Substitutions in a nanobody designed against an archaeal glutaredoxin

The target is glutaredoxin from Candidatus Woesearchaeota: MTLITLYTTKGCTKCPAAKKLCREVAEETGSGYEEVDLEEHMIEALQRQIASAPTIVINREVAFRSVVPTKQELMSKIKELSR

The starting nanobody, numbered sequentially like the target, is: DVQLVESGGGLVQAGGSLRLSCAASGFTFSSTNMYWGRQAPGKGREWVSGILAFSGKTAYASSVKGRFTISRDNAKNTLYLQMNNLKPEDTALYYCVKFTYDGYGSRNPSAPPFYWGQGTQVTVSS

The predicted pose of the binder on its target:
């Protein structure tokens, strides 16, 4: 079972596009989807080496940091990390 | 060149206070999220506190919440950590840390995007 976690902040200009992409890919792949507010979870995020938005985590692995990937890149990474 | 120079460490009795400073240069301090980390003897590095440049939001590890206060002075390019009611378990090398965006994507997702200073030693005696 694959879970996509998107870390966001208030005022993040790239985050609307990242949310749209992650929701679309989660629906197409049957993956779970959640969003985490970095401002409310700063220390926990730091423990996972996350200090920027958007950051996409697949299951428990950081897959994309400070970037909105293409749909193809995200789907490919889900396949790789869901093995 | 990025420089983070910590100061204000020392030996203090349990229950005492210290104020750490971090002089920053080589980057736009006022737009940069800043953090304190520490490493106790025989332990890995752990996060202590952070302050966000955009919102000014602060956060603290549960072990220091209520005792430590992070702040910044953008006019002086200086980050602070006020440490009150110090305990022996607070003994550690304390690091000023900045986030360093590199944008490298999925192929190296675990690489830490942080720049750490050299640290300042805090020793709390019982």
């Amino acid at each position: 079972m694959t879970l996509i976690t998107l870390y966001t902040t208030k005022g993040c200009t790239k985050c609307p596009a990242a949310k749209k992409l992650c929701r679309e890919v989660a629906e197409e792949t049957g993956s779970g989807y959640e969003e985490v507010d970095l401002e409310e979870h700063m220390i926990e995020a730091l423990q996972r080496q996350i200090a920027s938005a958007p950051t996409i985590v697949i299951n428990r692995e950081v897959a994309f940091r400070s970037v909105v990937p293409t749909k193809q890149e995200l789907m490919s990474k889900i396949k790789e990390l869901s093995r | 060149d990025v420089q983070l120079v910590e100061s204000g460490g020392g030996l203090v009795q349990a229950g005492g206070s210290l104020r750490l400073s971090c002089a920053a240069s080589g980057f736009t301090f006022s737009s940069t999220n800043m953090y304190w980390g520490r490493q106790a003897p025989g332990k890995g590095r752990e996060w202590v506190s952070g302050i966000l440049a955009f919102s000014g939001k602060t956060a603290y590890a549960s072990s220091v919440k209520g005792r430590f206060t992070i702040s910044r002075d953008n006019a002086k390019n200086t980050l602070y950590l006020q440490m009150n009611n110090l305990k022996p378990e607070d003994t550690a090398l304390y690091y000023c840390v900045k986030f360093t965006y590199d944008g490298y994507g999925s192929r190296n997702p675990s690489a830490p995007p942080f720049y750490w200073g050299q640290g300042t030693q805090v020793t709390v005696s019982s």

All structures and changes in binding described here are computed predictions, not measurements.

The first round combines p.Phe99Leu and p.Phe114Ile in the binder's CDR3. Phe99 rests on target Ala51 and Ser52, and Phe114 on target Leu46, Gln49 and Ala51. The pair underperforms the starting design in silico. Leu99 meets target Leu46 instead, while Ile114 has no stable contact. The smaller side chains probably cover this patch less well than two rings, though their effects cannot be separated.

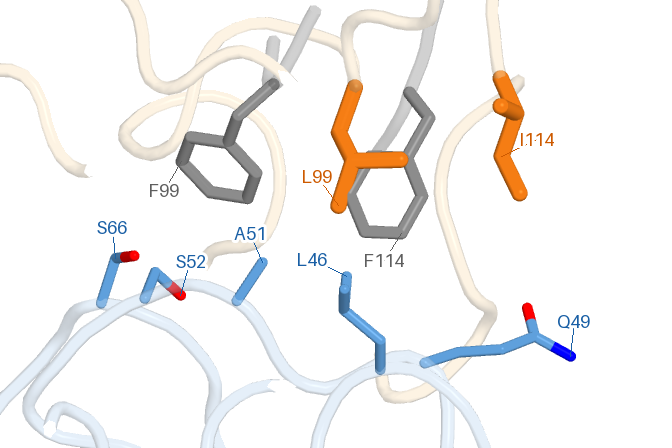
Substitutions p.Phe99Leu and p.Phe114Ile with target Leu46, Gln49, Ala51 and Ser52; old side chains are gray, new ones orange and target residues blue. These views use one predicted model apiece and draw its polar contacts as dashes; some don't hold up in repeat predictions, and the text doesn't count them.

Round two pairs p.Tyr35Asn in CDR1 with p.Leu52Tyr in CDR2. Tyr35 lies against target Met42 and Leu46, and Leu52 against target Glu39 and Met42. The variant is a far poorer predicted binder, with no reliable placement on the target. Lost hydrophobic surface at 35, crowding at 52, or both could be responsible.

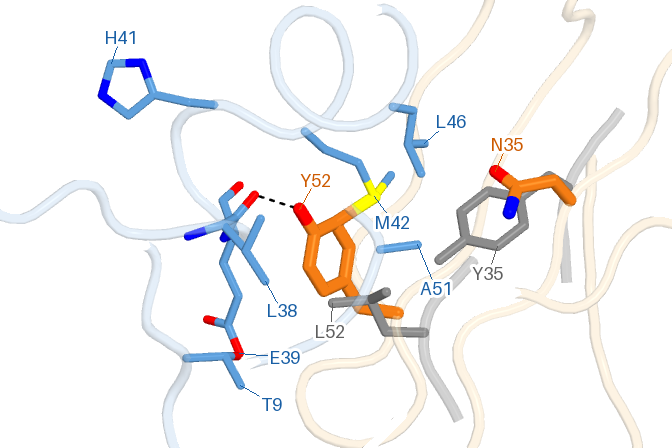
Substitutions p.Tyr35Asn and p.Leu52Tyr with target Glu39, Met42 and Leu46.

Round three introduces p.Tyr35Phe, removing the hydroxyl from the ring beside target Met42 and Leu46, and p.Gly103Glu, at a CDR3 residue that grazes target Arg65. Together they are predicted to strengthen binding and become the reference, the best design so far. Phe35 contacts target Leu46 and Ala51, while Glu103 holds no lasting contact. Binder Ser106 gains a backbone hydrogen bond with target Arg65, and binder Arg107 meets target Phe64 and forms a salt bridge with Glu73. A nonpolar ring plausibly suits its hydrophobic neighbours, but this round cannot apportion the gain.

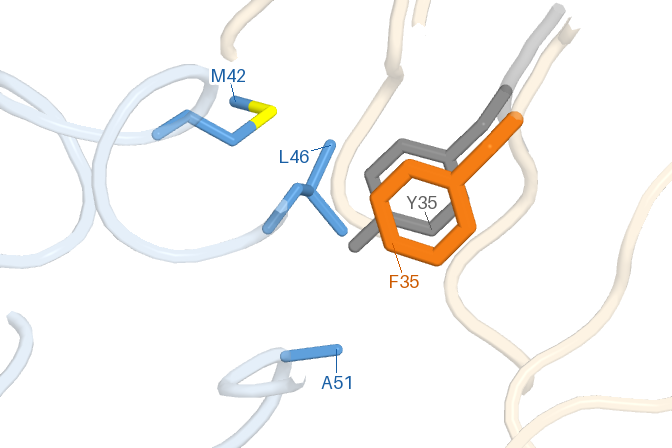
Substitution p.Tyr35Phe with target Met42, Leu46 and Ala51.

Round four tests p.Asn33Gly in CDR1 and p.Tyr101Arg in CDR3. Asn33 hydrogen-bonds to the backbone of target Ala51, and Tyr101 brushes target Arg65. The variant comes out far behind in the prediction, and no dependable complex emerges. Glycine cannot supply the side-chain bond, and Arg101 may repel target Arg65; either might matter.

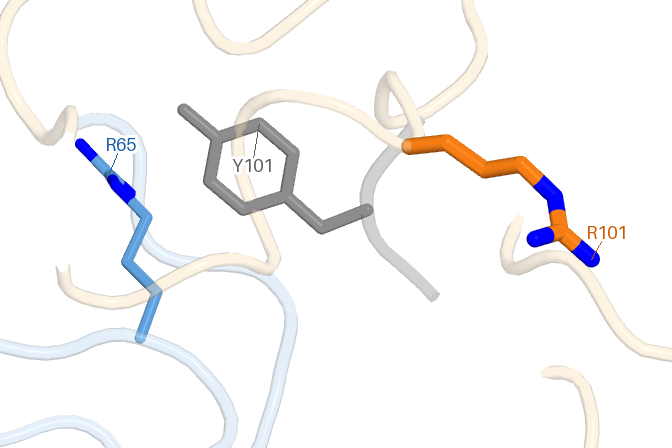
Substitution p.Tyr101Arg with target Arg65.

In round five, p.Ala59Val enlarges a CDR2 residue that sits against Met42 and Ile43 on a target helix. This is predicted to impair binding severely. Val59 retains only the Met42 contact, suggesting that the space is too tight for a branched side chain.

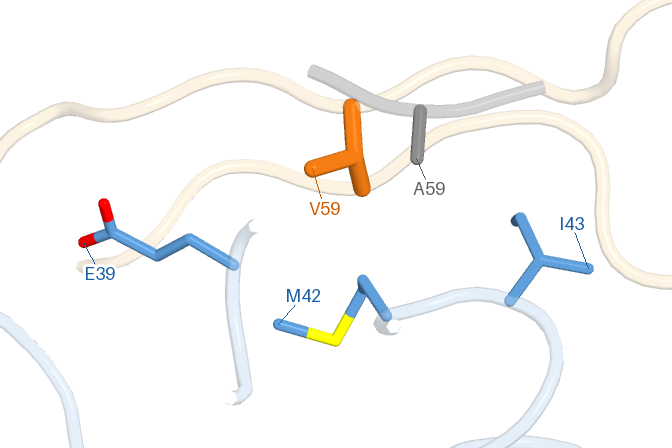
Substitution p.Ala59Val with target Glu39, Met42 and Ile43.

Round six applies p.Asn33Arg to the residue bonded to the backbone of target Ala51. Binding is predicted to weaken greatly. Arg33 keeps that bond, but the nanobody shifts. Despite new CDR3 contacts, binder Phe35 leaves target Ala51, and the hydrogen bonds from binder Ser55 and Ser106 to target Glu39 and Arg65 disappear. The long side chain seems to fit only by displacing the binder.

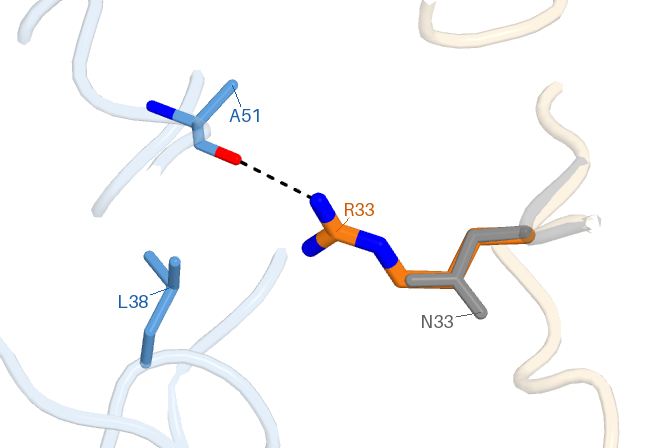
Substitution p.Asn33Arg with target Leu38 and Ala51, the old binder being superimposed on the new pose.

Round seven joins p.Leu52Met, where leucine touches target Glu39 and Met42, with p.Gly105Ser, at a CDR3 residue that skims target Arg65. The pair outperforms the reference in silico and replaces it. Met52 keeps both contacts and adds target Leu38, while Ser105 remains marginal. Methionine's flexible reach is a plausible explanation, although neither substitution is tested alone.

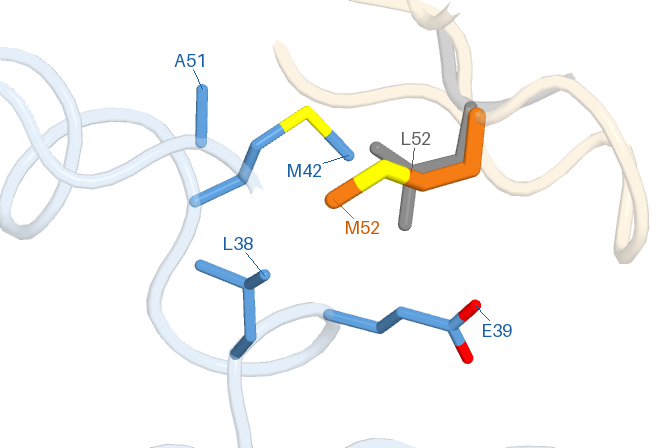
Substitution p.Leu52Met with target Leu38, Glu39 and Met42.

In round eight, p.Ala111Leu alters a CDR3 residue with no persistent target contact. Predicted binding is essentially unchanged, and the reference stands. Leu111 only grazes target Arg65, so its extra bulk presumably buries little.

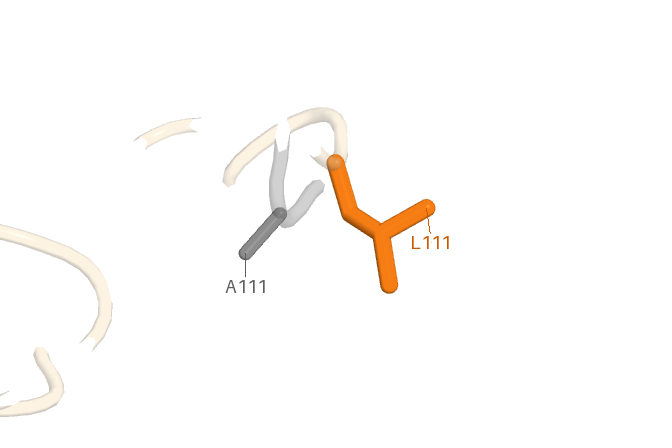
Substitution p.Ala111Leu, with no target residue near enough to draw.

Round nine makes p.Phe35Ile, replacing the ring against target Leu46 and Ala51. The variant underperforms by a wide margin in silico. Ile35 reaches only Leu46, and CDR3 loses contacts with target Ala63, Phe64 and Val67. Hydrophobicity alone appears insufficient here; the ring's size and shape probably matter too.

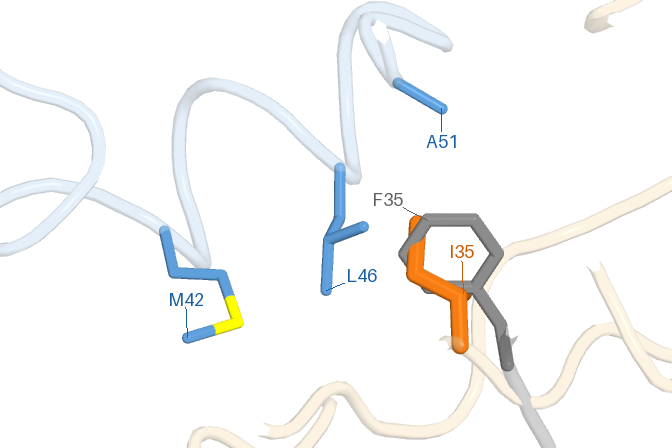
Substitution p.Phe35Ile with target Met42, Leu46 and Ala51.

Round ten examines p.Pro109Ser, where the CDR3 proline lies on target Val62 and Ala63. The variant comes out about level in the prediction and is not retained. Ser109 has no stable contact, binder Ser106 loses its backbone bond with target Arg65, and binder Arg107 leaves target Phe64. Why these losses cost so little is unclear.

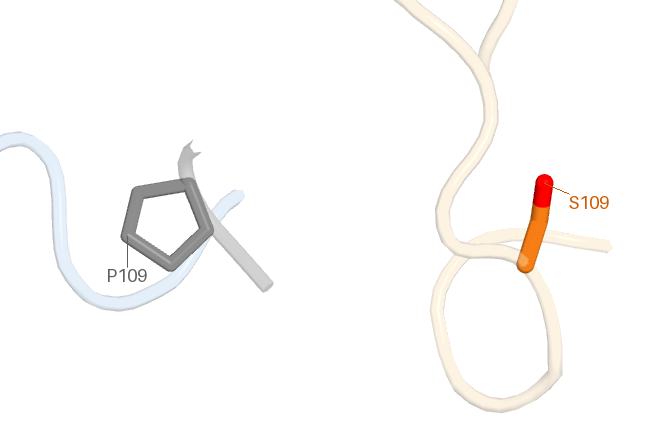
Substitution p.Pro109Ser, with the old binder superimposed on the new pose and no target residue near enough to draw.

Round eleven brings p.Tyr104Asp to a CDR3 position without steady target contact. It is predicted to improve binding and becomes the reference. Asp104 also stays clear of the target, but the backbone of binder Arg107 and binder Asn108 now hydrogen-bond to target Lys77, while binder Ser106 loses a bond to the backbone of target Arg65. The benefit seems indirect, perhaps through loop shape or added negative charge.

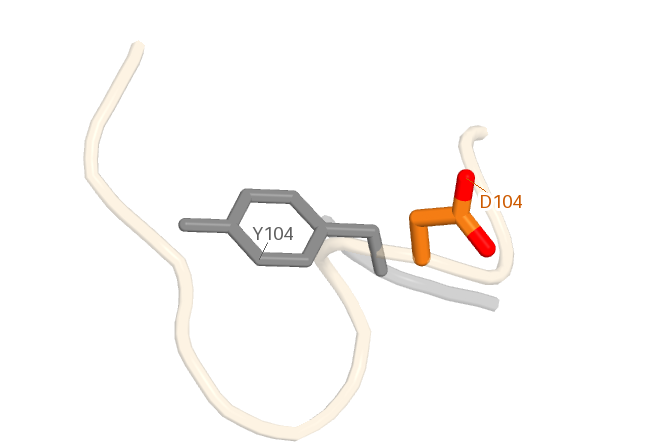
Substitution p.Tyr104Asp, with no target residue near enough to draw.

In round twelve, p.Phe35Tyr restores the hydroxyl to the ring touching target Leu46 and Ala51. The result is a poorer predicted binder. Tyr35 adds target Met42, but binder Met52 loses target Leu38, and binder Arg107 loses target Val67 and Lys77. The hydroxyl may sit awkwardly in these nonpolar surroundings, which supports a role for Phe35 in round three's gain.

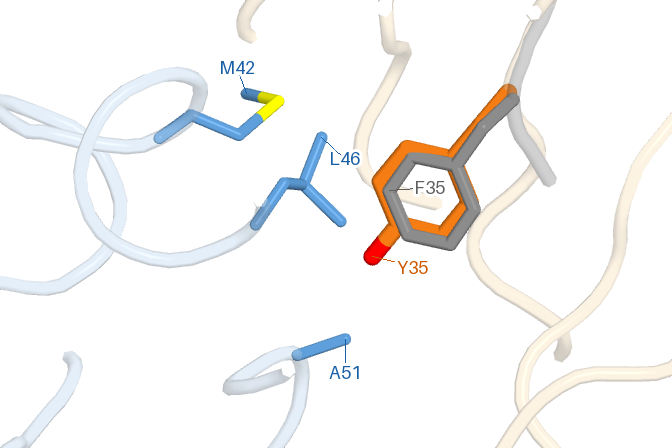
Substitution p.Phe35Tyr with target Met42, Leu46 and Ala51.

Round thirteen couples p.Asn108Tyr with p.Ser110Gly in CDR3. Asn108 hydrogen-bonds to target Lys77, whereas Ser110 has no regular partner. The pair is predicted to weaken binding. Neither new residue engages the target, and binder Arg107 loses its Lys77 bond and its packing against target Glu73. Loss of these polar links is a likely cause, though glycine may also loosen the loop.

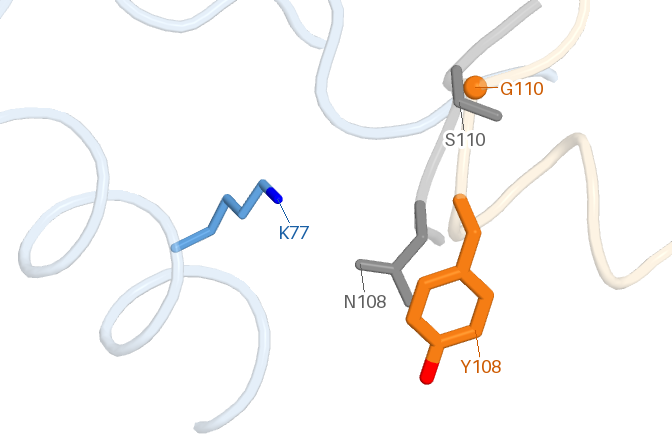
Substitutions p.Asn108Tyr and p.Ser110Gly with target Lys77.

Round fourteen combines p.Ala59Tyr, at the residue against target Met42 and Ile43, with p.Asn108Val, at the partner of target Lys77. The variant falls far behind in the prediction. Tyr59 touches target Met42 and Glu39, bonding to the latter's backbone, but loses Ile43; Val108 makes no steady contact. Crowding at 59 would agree with round five, although the missing Lys77 bond may contribute.

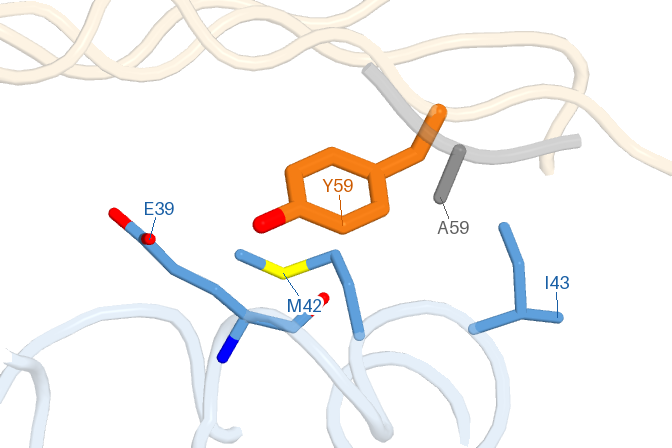
Substitution p.Ala59Tyr with target Glu39, Met42 and Ile43.

Round fifteen unites p.Phe35Tyr and p.Pro109Ser. Phe35 contacts target Leu46 and Ala51, and Pro109 contacts target Val62, Ala63 and Arg65. The combination underperforms in silico. Ser109 hydrogen-bonds to target Glu61 and the Val62 backbone, while Tyr35 again adds target Met42 and the links to target Leu38 from binder Met52 and to Lys77 from binder Arg107 again vanish. Given rounds ten and twelve, tyrosine is the likelier liability.

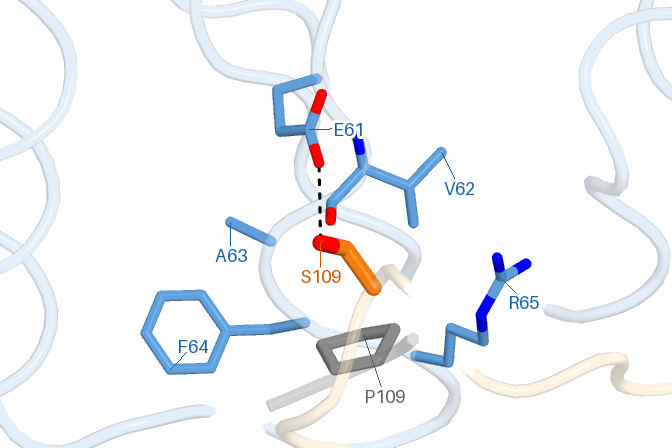
Substitution p.Pro109Ser with target Glu61, Val62, Ala63 and Arg65.

In round sixteen, p.Phe99Glu places a charge where the ring covers target Ala51 and Ser52. This is predicted to impair binding. Glu99 scarcely reaches either residue, and binder Arg107 loses its bond to target Lys77. As with leucine in round one, the replacement probably cannot reproduce the ring's broad contact.

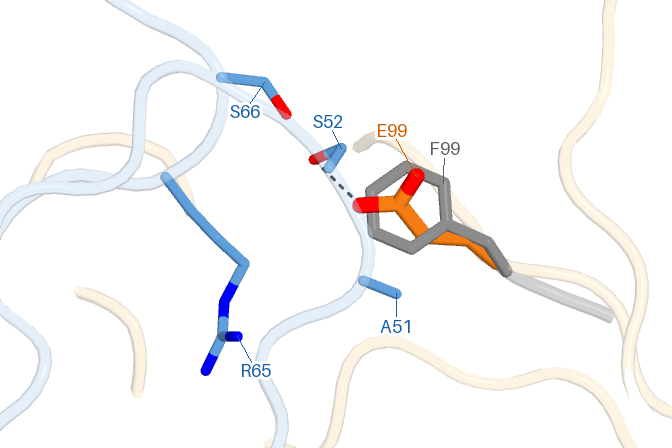
Substitution p.Phe99Glu with target Ala51, Ser52, Arg65 and Ser66.

The best design is thus that of round eleven, carrying p.Tyr35Phe, p.Leu52Met, p.Gly103Glu, p.Tyr104Asp and p.Gly105Ser. It is a far better predicted binder than the start, with a confidently modelled interface.

Its sequence is: DVQLVESGGGLVQAGGSLRLSCAASGFTFSSTNMFWGRQAPGKGREWVSGIMAFSGKTAYASSVKGRFTISRDNAKNTLYLQMNNLKPEDTALYYCVKFTYDEDSSRNPSAPPFYWGQGTQVTVSS

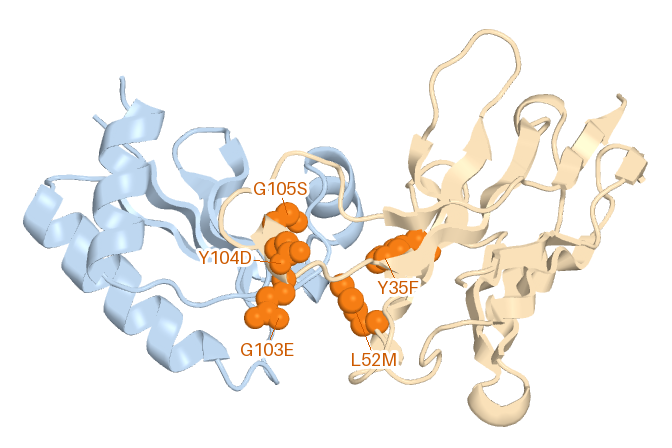
The final complex, with the target pale blue, the binder pale orange and side chains that differ from the start as orange spheres.

The predictions favor aromatic cover of target Leu46, Gln49, Ala51 and Ser52 by binder Phe35, Phe99 and Phe114, alongside framework Trp47, which contacts Leu46 and Gln47 but is never varied. Along the target surface from Leu38 to Ile43, they favor a small residue at binder position 59 and, less certainly, flexible methionine at 52. Compact Asn33 suits the target's Ala51 backbone. In CDR3, the favored arrangement has Asp104 off the interface, Ser106 bonded to target Arg65, Arg107 paired with target Glu73, and Asn108 bonded to target Lys77, while positions 109 and 111 tolerate the changes tried. The predictions argue against bulk at 33 or 59, a hydroxyl on the ring at 35, and loss of the ring at 35 or 99, and more tentatively against replacing Asn108 or Phe114.